The target is a serine/threonine protein kinase from Cystobacterineae, possibly a single domain of it.

Target sequence: MFVGESAWVVLDANQTSTSPVTLYEGNIESILEEDLGLLEAPARLYGRVWTSGPQAIIRYYSAQPMNGGDQVPICAVARLGLGQLRKRPESKPGTAIVDSPHAGVYIVNEFR

Starting antibody Fv, numbered sequentially along each chain: VH: EVQLQQSGPELVKPGASVKISCKASGYSTFNDYTNWMKQSPEKSLEWIGEINITTGSTTDNQKFKAKATLTVDKSSSTAYMQLKSLTSEDSAVYYCARDDLAYWGQGTSVTVSS VL: DIVLTQSPASLAVSLGQRATISCRASESLTDEFDVQLQWYQQKPGQPPKVLIYAGDLLASGVPARFSGSGSGTDFSLNIHPVEEDDIAMYFCQQSYSYPRTFGGGTKLEIK

The predicted pose of the binder on its target:
Amino acid sequence: MFVGESAWVVLDANQTSTSPVTLYEGNIESILEEDLGLLEAPARLYGRVWTSGPQAIIRYYSAQPMNGGDQVPICAVARLGLGQLRKRPESKPGTAIVDSPHAGVYIVNEFR
Amino acid sequence: EVQLQQSGPELVKPGASVKISCKASGYSTFNDYTNWMKQSPEKSLEWIGEINITTGSTTDNQKFKAKATLTVDKSSSTAYMQLKSLTSEDSAVYYCARDDLAYWGQGTSVTVSS
Amino acid sequence: DIVLTQSPASLAVSLGQRATISCRASESLTDEFDVQLQWYQQKPGQPPKVLIYAGDLLASGVPARFSGSGSGTDFSLNIHPVEEDDIAMYFCQQSYSYPRTFGGGTKLEIK
């Protein structure tokens, strides 16, 4: 996979059609809606959510190919355009209520 | 691949109102927020606020809350900004933008003259 | 509101040399592991064009001679080598909190 490759995802495999969606601090499984390089939709992306800031952050560290092959390492982030995931002001500590169950996932070179 | 088309220039008298439109084309995204900015001559850009095209929900800069009203026509997914009680200090170029200011419209010049 | 202070206000640089533009924020723009600062180029009569996002990530189609750096409250835009096409205004912009705010701008000229 190349830096800058992107695809659409469902943010939480357990909330695929919910709007708004509540994200929880900790582990998350997202589902590809488009192919991400060699990863075919609907591959699962495994990541972690951070909710402490004014926006939600998701980093993805591995993916499960749809064909049942071994998990592959990835380095990717969820974004809505140039920004991170918008939190509604009523989000409680440890949560992020976001307006859409969908976002872009973007391949990055490394996490900072 | 996204293009934002704004309505044309406005020349108006003090005390009037104007309504600027912003319509996206060639755009396929789940980021439903349209942002609005003001750029007056020799001043930096100022963020006015944003509106969710799908829900109509807004986040407004308090500085502009009495001046600008953001609305949407949900059937056409067209965002609007109405500026009211215009004065010469409202003369500026106004921009809409999508994807957290990644894609900008061409700008709408508003000139308030007596 | 987060205040972004750019310096210098104007800068004259010879072709082929390095231009460095600074942006200082009144509060940290770094949330956990991510930076919420963008750089824009604006030429007369045109809307701003994004160059750098997330502090140091190059926007699509932008030449690699543009680069961003910094974290926390101190950020820089570097242009090396400077070309004639780079004559423009440059703005930093933060998306860390509401309201979104912009720096005052830096005018780049060729000497």

All structures and binding effects described here are computed, not measured.

The first mutant changes VH serine 28 to valine and threonine 29 to phenylalanine. Thr29 rests against target Trp8, which Ser28 only grazes. The pair is predicted to be neutral, so the starting design remains the baseline. The pose shifts, and neither new side chain holds on to the target, despite being more hydrophobic.

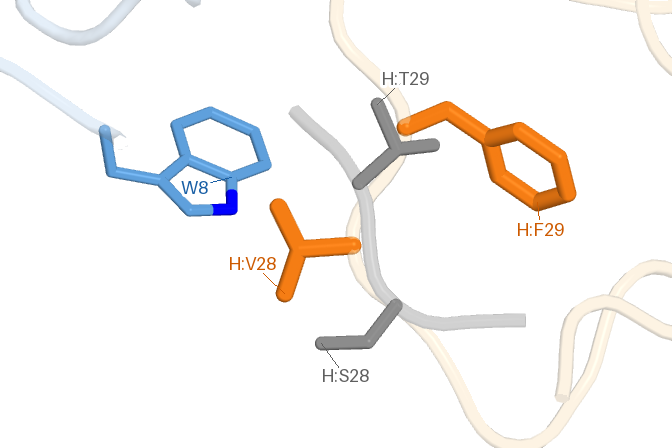
VH serine 28 to valine and threonine 29 to phenylalanine near target Trp8, with old side chains gray, new ones orange and target residues blue. Dashes in these pictures mark polar contacts in a single prediction; the text follows the consensus of the predictions, so the two can differ.

Next, VH asparagine 31 to histidine is paired with VL glutamate 32 to asparagine. Asn31 lies against target Leu80 and hydrogen-bonds to its backbone, while Glu32 contacts target Trp50 and hydrogen-bonds to Ser52. The mutant scores level with the baseline and is set aside. His31 trades Leu80 for target Ser100, and Asn32 keeps only the Ser52 bond, so the original contacts seem replaceable here.

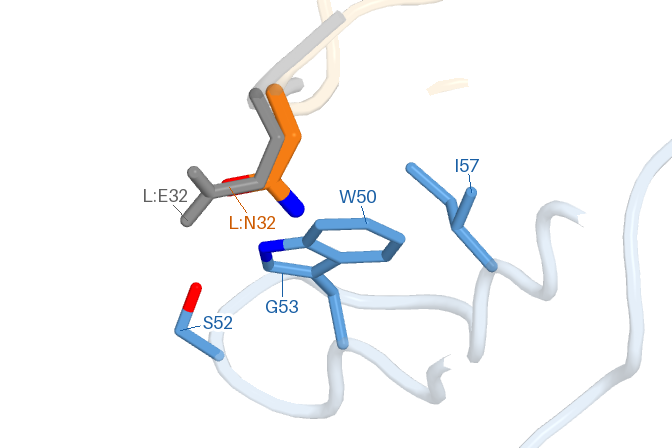
VL glutamate 32 to asparagine, with target Trp50, Ser52, Gly53 and Ile57.

VL serine 97 to asparagine alters a CDR-L3 residue with no lasting target contact. The predicted effect is neutral, and the baseline stands. Asn97 does not engage the target either, and VL Glu32 loses its Ser52 bond at no evident cost.

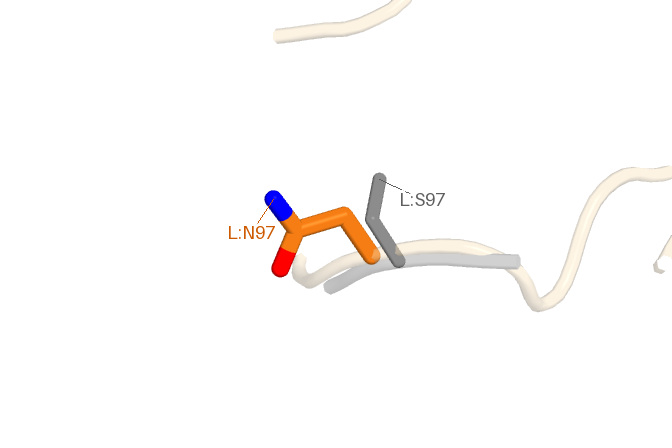
VL serine 97 to asparagine, with no target residue near enough to draw.

VH aspartate 100 to serine removes a CDR-H3 carboxylate. Asp100 touches target Leu82, hydrogen-bonds to the Gly83 backbone and forms a salt bridge with Arg86. This too is predicted to be neutral and is not adopted. Ser100 stays against Leu82 and bonds to the backbones of Leu80 and Gly83, while VH Thr59 bonds to Arg86, perhaps offsetting the lost bridge.

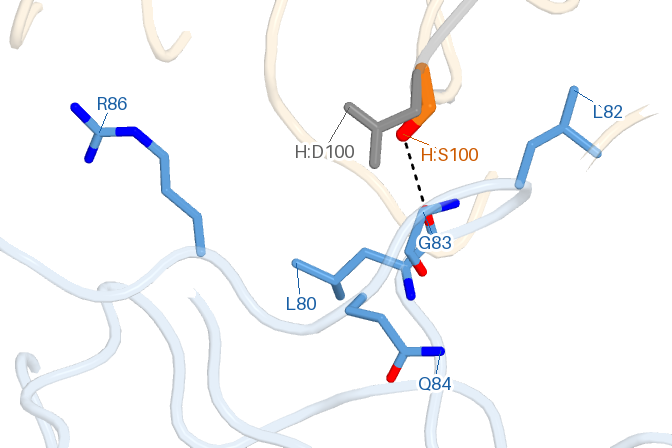
VH aspartate 100 to serine, with target Leu80, Leu82, Gly83, Gln84 and Arg86.

In VL, phenylalanine 33 to proline comes with tyrosine 53 to phenylalanine. Phe33 sits against target Trp50 and Arg59, and framework Tyr53 against target Arg79 and Leu82. The mutant is expected to be a stronger binder and becomes the baseline. Pro33 keeps the old partners, adds Ile57 and hydrogen-bonds to Arg59 through its backbone. Phe53 retains its contacts, and VL Leu57 reaches target Val108. Proline may hold CDR-L1 in a better-fitting shape, though either substitution could be responsible.

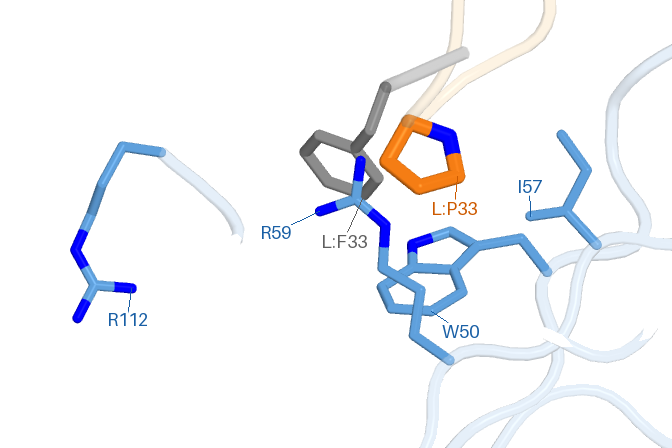
VL phenylalanine 33 to proline, with target Trp50, Ile57, Arg59 and Arg112.

VH aspartate 100 to serine is now tried on this baseline, where Asp100 contacts target Leu82 and Gly83 and still bridges to Arg86. Here it is predicted to be beneficial and is kept. Ser100 simply rests on Leu82, and the VL Leu58 backbone gains a hydrogen bond to target Asn109. The salt bridge appears dispensable in both backgrounds, but the benefit depends on context, perhaps on how VL is seated.

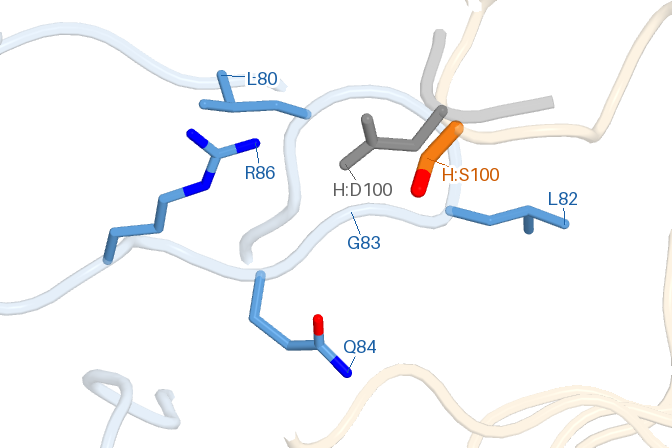
VH aspartate 100 to serine in the new background, with target Leu80, Leu82, Gly83, Gln84 and Arg86.

Another VL mutant combines aspartate 34 to leucine, phenylalanine 53 to proline and leucine 57 to arginine. Asp34 touches target Ile57 and forms salt bridges with Arg59 and Arg79. Phe53 lies on target Arg79 and Leu82, and Leu57 on Val108. It scores far below the baseline and is dropped. No reliable pose emerges, so the new contacts are unknown. Losing the acid, putting proline in the framework or charging a hydrophobic contact could each contribute.

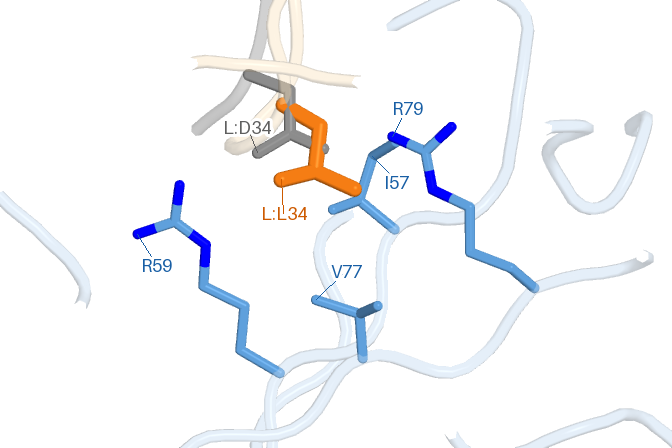
VL aspartate 34 to leucine laid onto the earlier pose, with target Ile57, Arg59, Val77 and Arg79.

VL proline 33 to glycine removes the ring that meets target Trp50, Ile57 and Arg59. The substitution is predicted to be strongly deleterious, so proline stays. Gly33 only brushes Arg59 and Arg112, the pose moves, and VH Phe30 loses target Ser6, Ala7 and Gly104. Glycine offers neither the nonpolar surface of phenylalanine and proline nor their restraint on the backbone, which probably explains the loss.

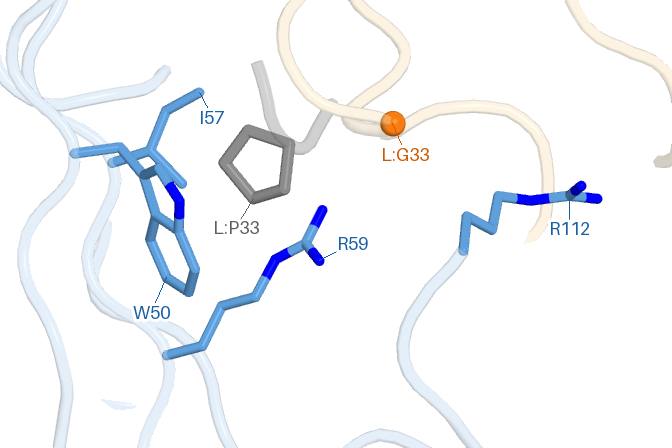
VL proline 33 to glycine, with target Trp50, Ile57, Arg59 and Arg112.

VH asparagine 52 to tryptophan is combined with VL glutamine 36 to glutamate. Asn52 has no stable partner on the target, whereas Gln36 touches and hydrogen-bonds to target Gln84. A weaker binder is expected, and the baseline holds. Glu36 keeps the bond and adds a salt bridge to Arg79, but Trp52 hardly reaches target Ser100. VH Phe30 loses Ser6 and Ala7, and VH Asn31 its Leu80 bond, so disturbance of CDR-H1 may outweigh the new bridge.

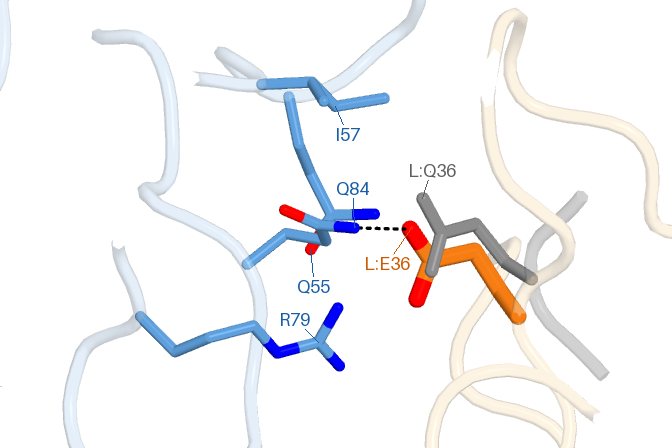
VL glutamine 36 to glutamate, with target Gln55, Ile57, Arg79 and Gln84.

The next mutant carries VH phenylalanine 30 to lysine, VH serine 57 to histidine and VL aspartate 34 to glutamate. Phe30 covers target Ser6, Ala7, Trp8, Gly104 and Tyr106. Ser57 makes no persistent contact, and Asp34 touches target Ile57 and bridges to Arg59 and Arg79. The combination scores above the baseline and replaces it. Lys30 lies along Ala7, Trp8 and Gly104, His57 remains unengaged, and Glu34 keeps Ile57 and Arg79. VL Pro33 loses its backbone bond, but the VL Asp56 backbone bonds to target Asn109 and VL Leu57 gains target Phe111. Better seating of CDR-L2 may explain the gain, which cannot be assigned to one substitution.

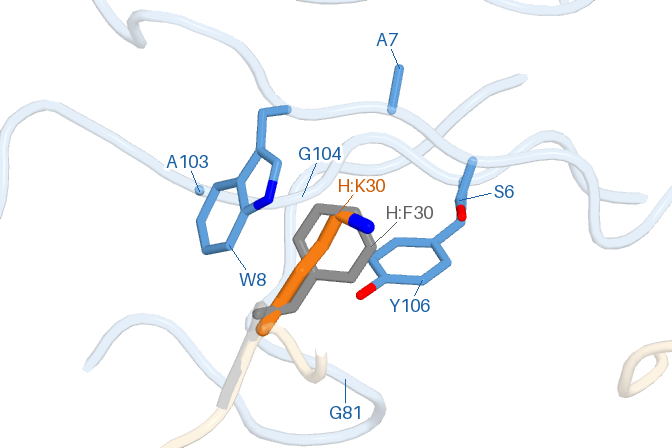
VH phenylalanine 30 to lysine, with target Ser6, Ala7, Trp8, Gly81, Ala103, Gly104 and Tyr106.

VL glutamine 36 to glutamate returns, now with VL arginine 100 to tryptophan. Both original residues hydrogen-bond to target Gln84. The mutant is expected to bind much more weakly and is discarded. Glu36 keeps Gln84, but Trp100 makes no lasting contact. The VL Ser95 backbone switches from Gln84 to Gln55, and the new CDR-L2 contacts vanish. Thinning the hydrogen bonds around Gln84 is a plausible cause.

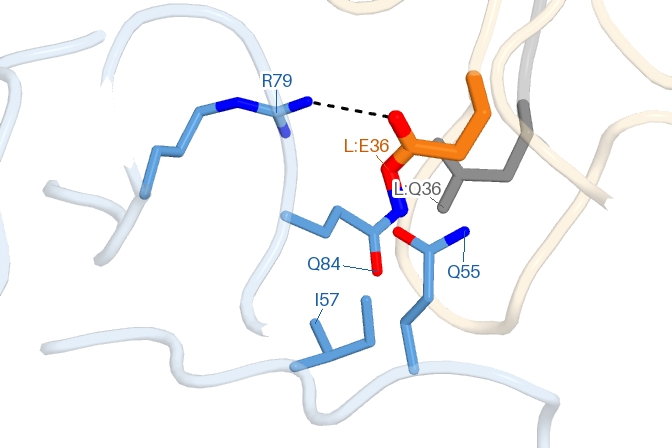
VL glutamine 36 to glutamate in this mutant, with target Gln55, Ile57, Arg79 and Gln84.

VL aspartate 31 to serine, tyrosine 96 to asparagine and tyrosine 98 to arginine are tested together. Asp31 contacts target Pro54, Gln55 and Ile57, Tyr96 rests on Pro54, and Tyr98 lies against Arg86 and hydrogen-bonds to it. The set is predicted to be highly deleterious and is not kept. Ser31 bonds to Gln55, Asn96 scarcely reaches Pro54, and CDR-L2 loses its bonds to target Asn109. Arg98 sits near Arg86, so charge repulsion probably compounds the lost packing.

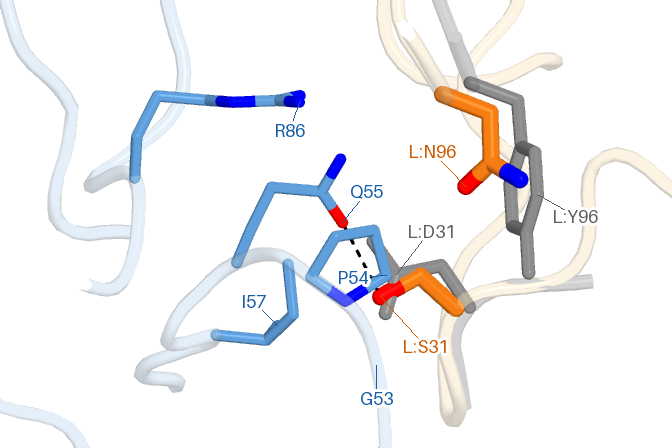
VL aspartate 31 to serine and tyrosine 96 to asparagine, with target Gly53, Pro54, Gln55, Ile57 and Arg86.

In VH, asparagine 31 to leucine joins asparagine 52 to tryptophan. Asn31 holds target Leu80 through packing and a hydrogen bond to its backbone, while Asn52 is free. This mutant falls far below the baseline, which is retained. In a shifted pose, Trp52 takes over Leu80, Leu31 moves to target Trp8 and His102, and VH Lys30 loses its contacts. The added bulk may displace CDR-H1.

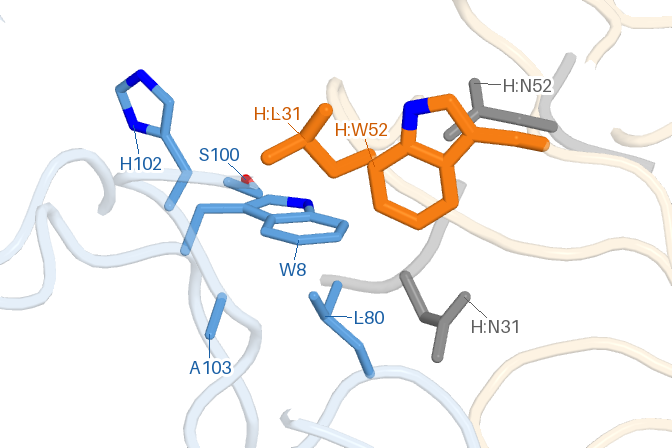
VH asparagine 31 to leucine and asparagine 52 to tryptophan, with target Trp8, Leu80, Ser100, His102 and Ala103, and the old binder laid onto the new pose.

VH asparagine 31 to leucine is also paired with VL glutamate 32 to leucine. Asn31 bonds to the target Leu80 backbone, and Glu32 now only skims target Trp50, Ser52 and Ile57. A much weaker binder is predicted, leaving the baseline unchanged. Leu32 remains peripheral. Leu31 touches Leu80 but cannot hydrogen-bond through its side chain, and VH Lys30 loses Ala7 and Gly104. Histidine was tolerated in an earlier background, so position 31 may need polarity more than this particular bond, though leucine is never tested alone.

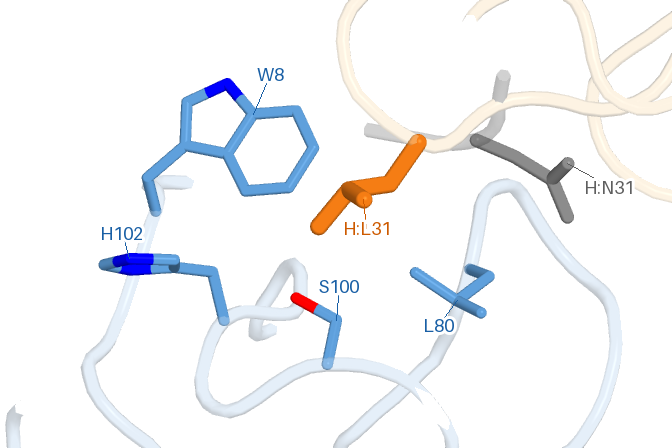
VH asparagine 31 to leucine, with target Trp8, Leu80, Ser100 and His102, and the old binder laid onto the new pose.

VL alanine 54 to proline alters a CDR-L2 residue in glancing contact with target Arg79. It scores far below the baseline and is rejected. Pro54 touches Arg79 just as lightly, but the pose shifts and VH Asp99, Ser100 and Ala102 all lose target Leu82. Proline probably distorts the loop, and the effect spreads to CDR-H3.

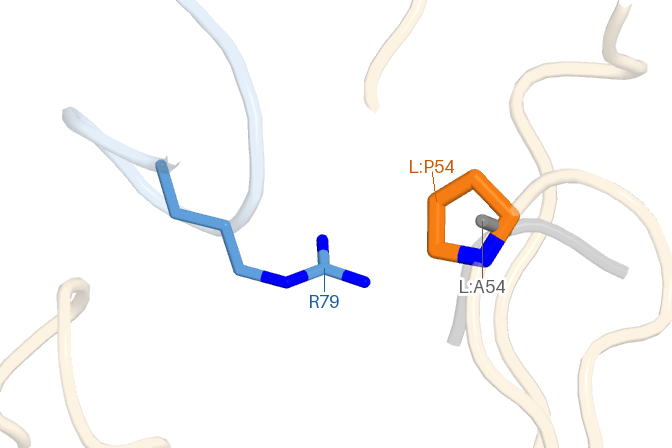
VL alanine 54 to proline, with target Arg79.

The best design carries VH Lys30, His57 and Ser100 with VL Pro33, Glu34 and Phe53. It is expected to bind far more strongly than the start, and its interface is modelled with confidence.

Final sequence: VH: EVQLQQSGPELVKPGASVKISCKASGYSTKNDYTNWMKQSPEKSLEWIGEINITTGHTTDNQKFKAKATLTVDKSSSTAYMQLKSLTSEDSAVYYCARDSLAYWGQGTSVTVSS VL: DIVLTQSPASLAVSLGQRATISCRASESLTDEPEVQLQWYQQKPGQPPKVLIFAGDLLASGVPARFSGSGSGTDFSLNIHPVEEDDIAMYFCQQSYSYPRTFGGGTKLEIK

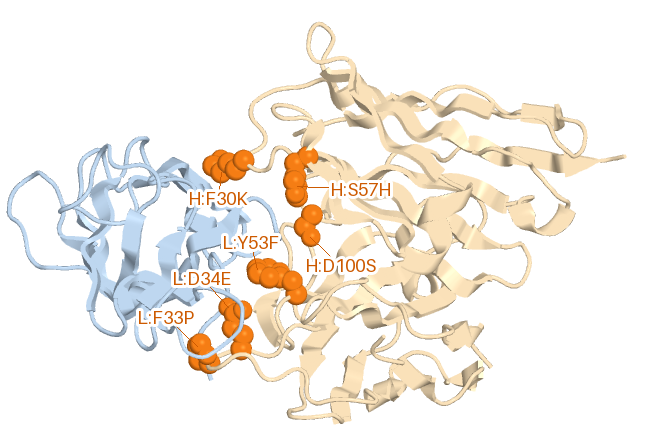
The final complex, with the target pale blue, the binder pale orange and side chains that differ from the start as orange spheres.

The predictions favor a binder that surrounds target Leu82 with VH Asp99, small residues at VH 100 and 102, and VL Val50 and Phe53. They favor proline at VL 33 against target Trp50, Ile57 and Arg59, an acid at VL 34 facing Arg79, and hydrophobic VL Leu57 on Val108 and Phe111, flanked by backbone bonds to Asn109. Target Gln84 is best met by the hydrogen bonds of VL Gln36, Ser95 and Arg100, Pro54 by VL Tyr96, and Arg86 by VH Glu50 and VL Tyr98. A long side chain at VH 30 and a polar one at VH 31 suit target Trp8 and Leu80.

The clearest things to avoid are glycine at VL 33 and proline at VL 54. On evidence from combined substitutions only, the predictions also disfavor leucine at VH 31, tryptophan at VH 52 or VL 100, glutamate at VL 36, and a new positive charge beside target Arg86.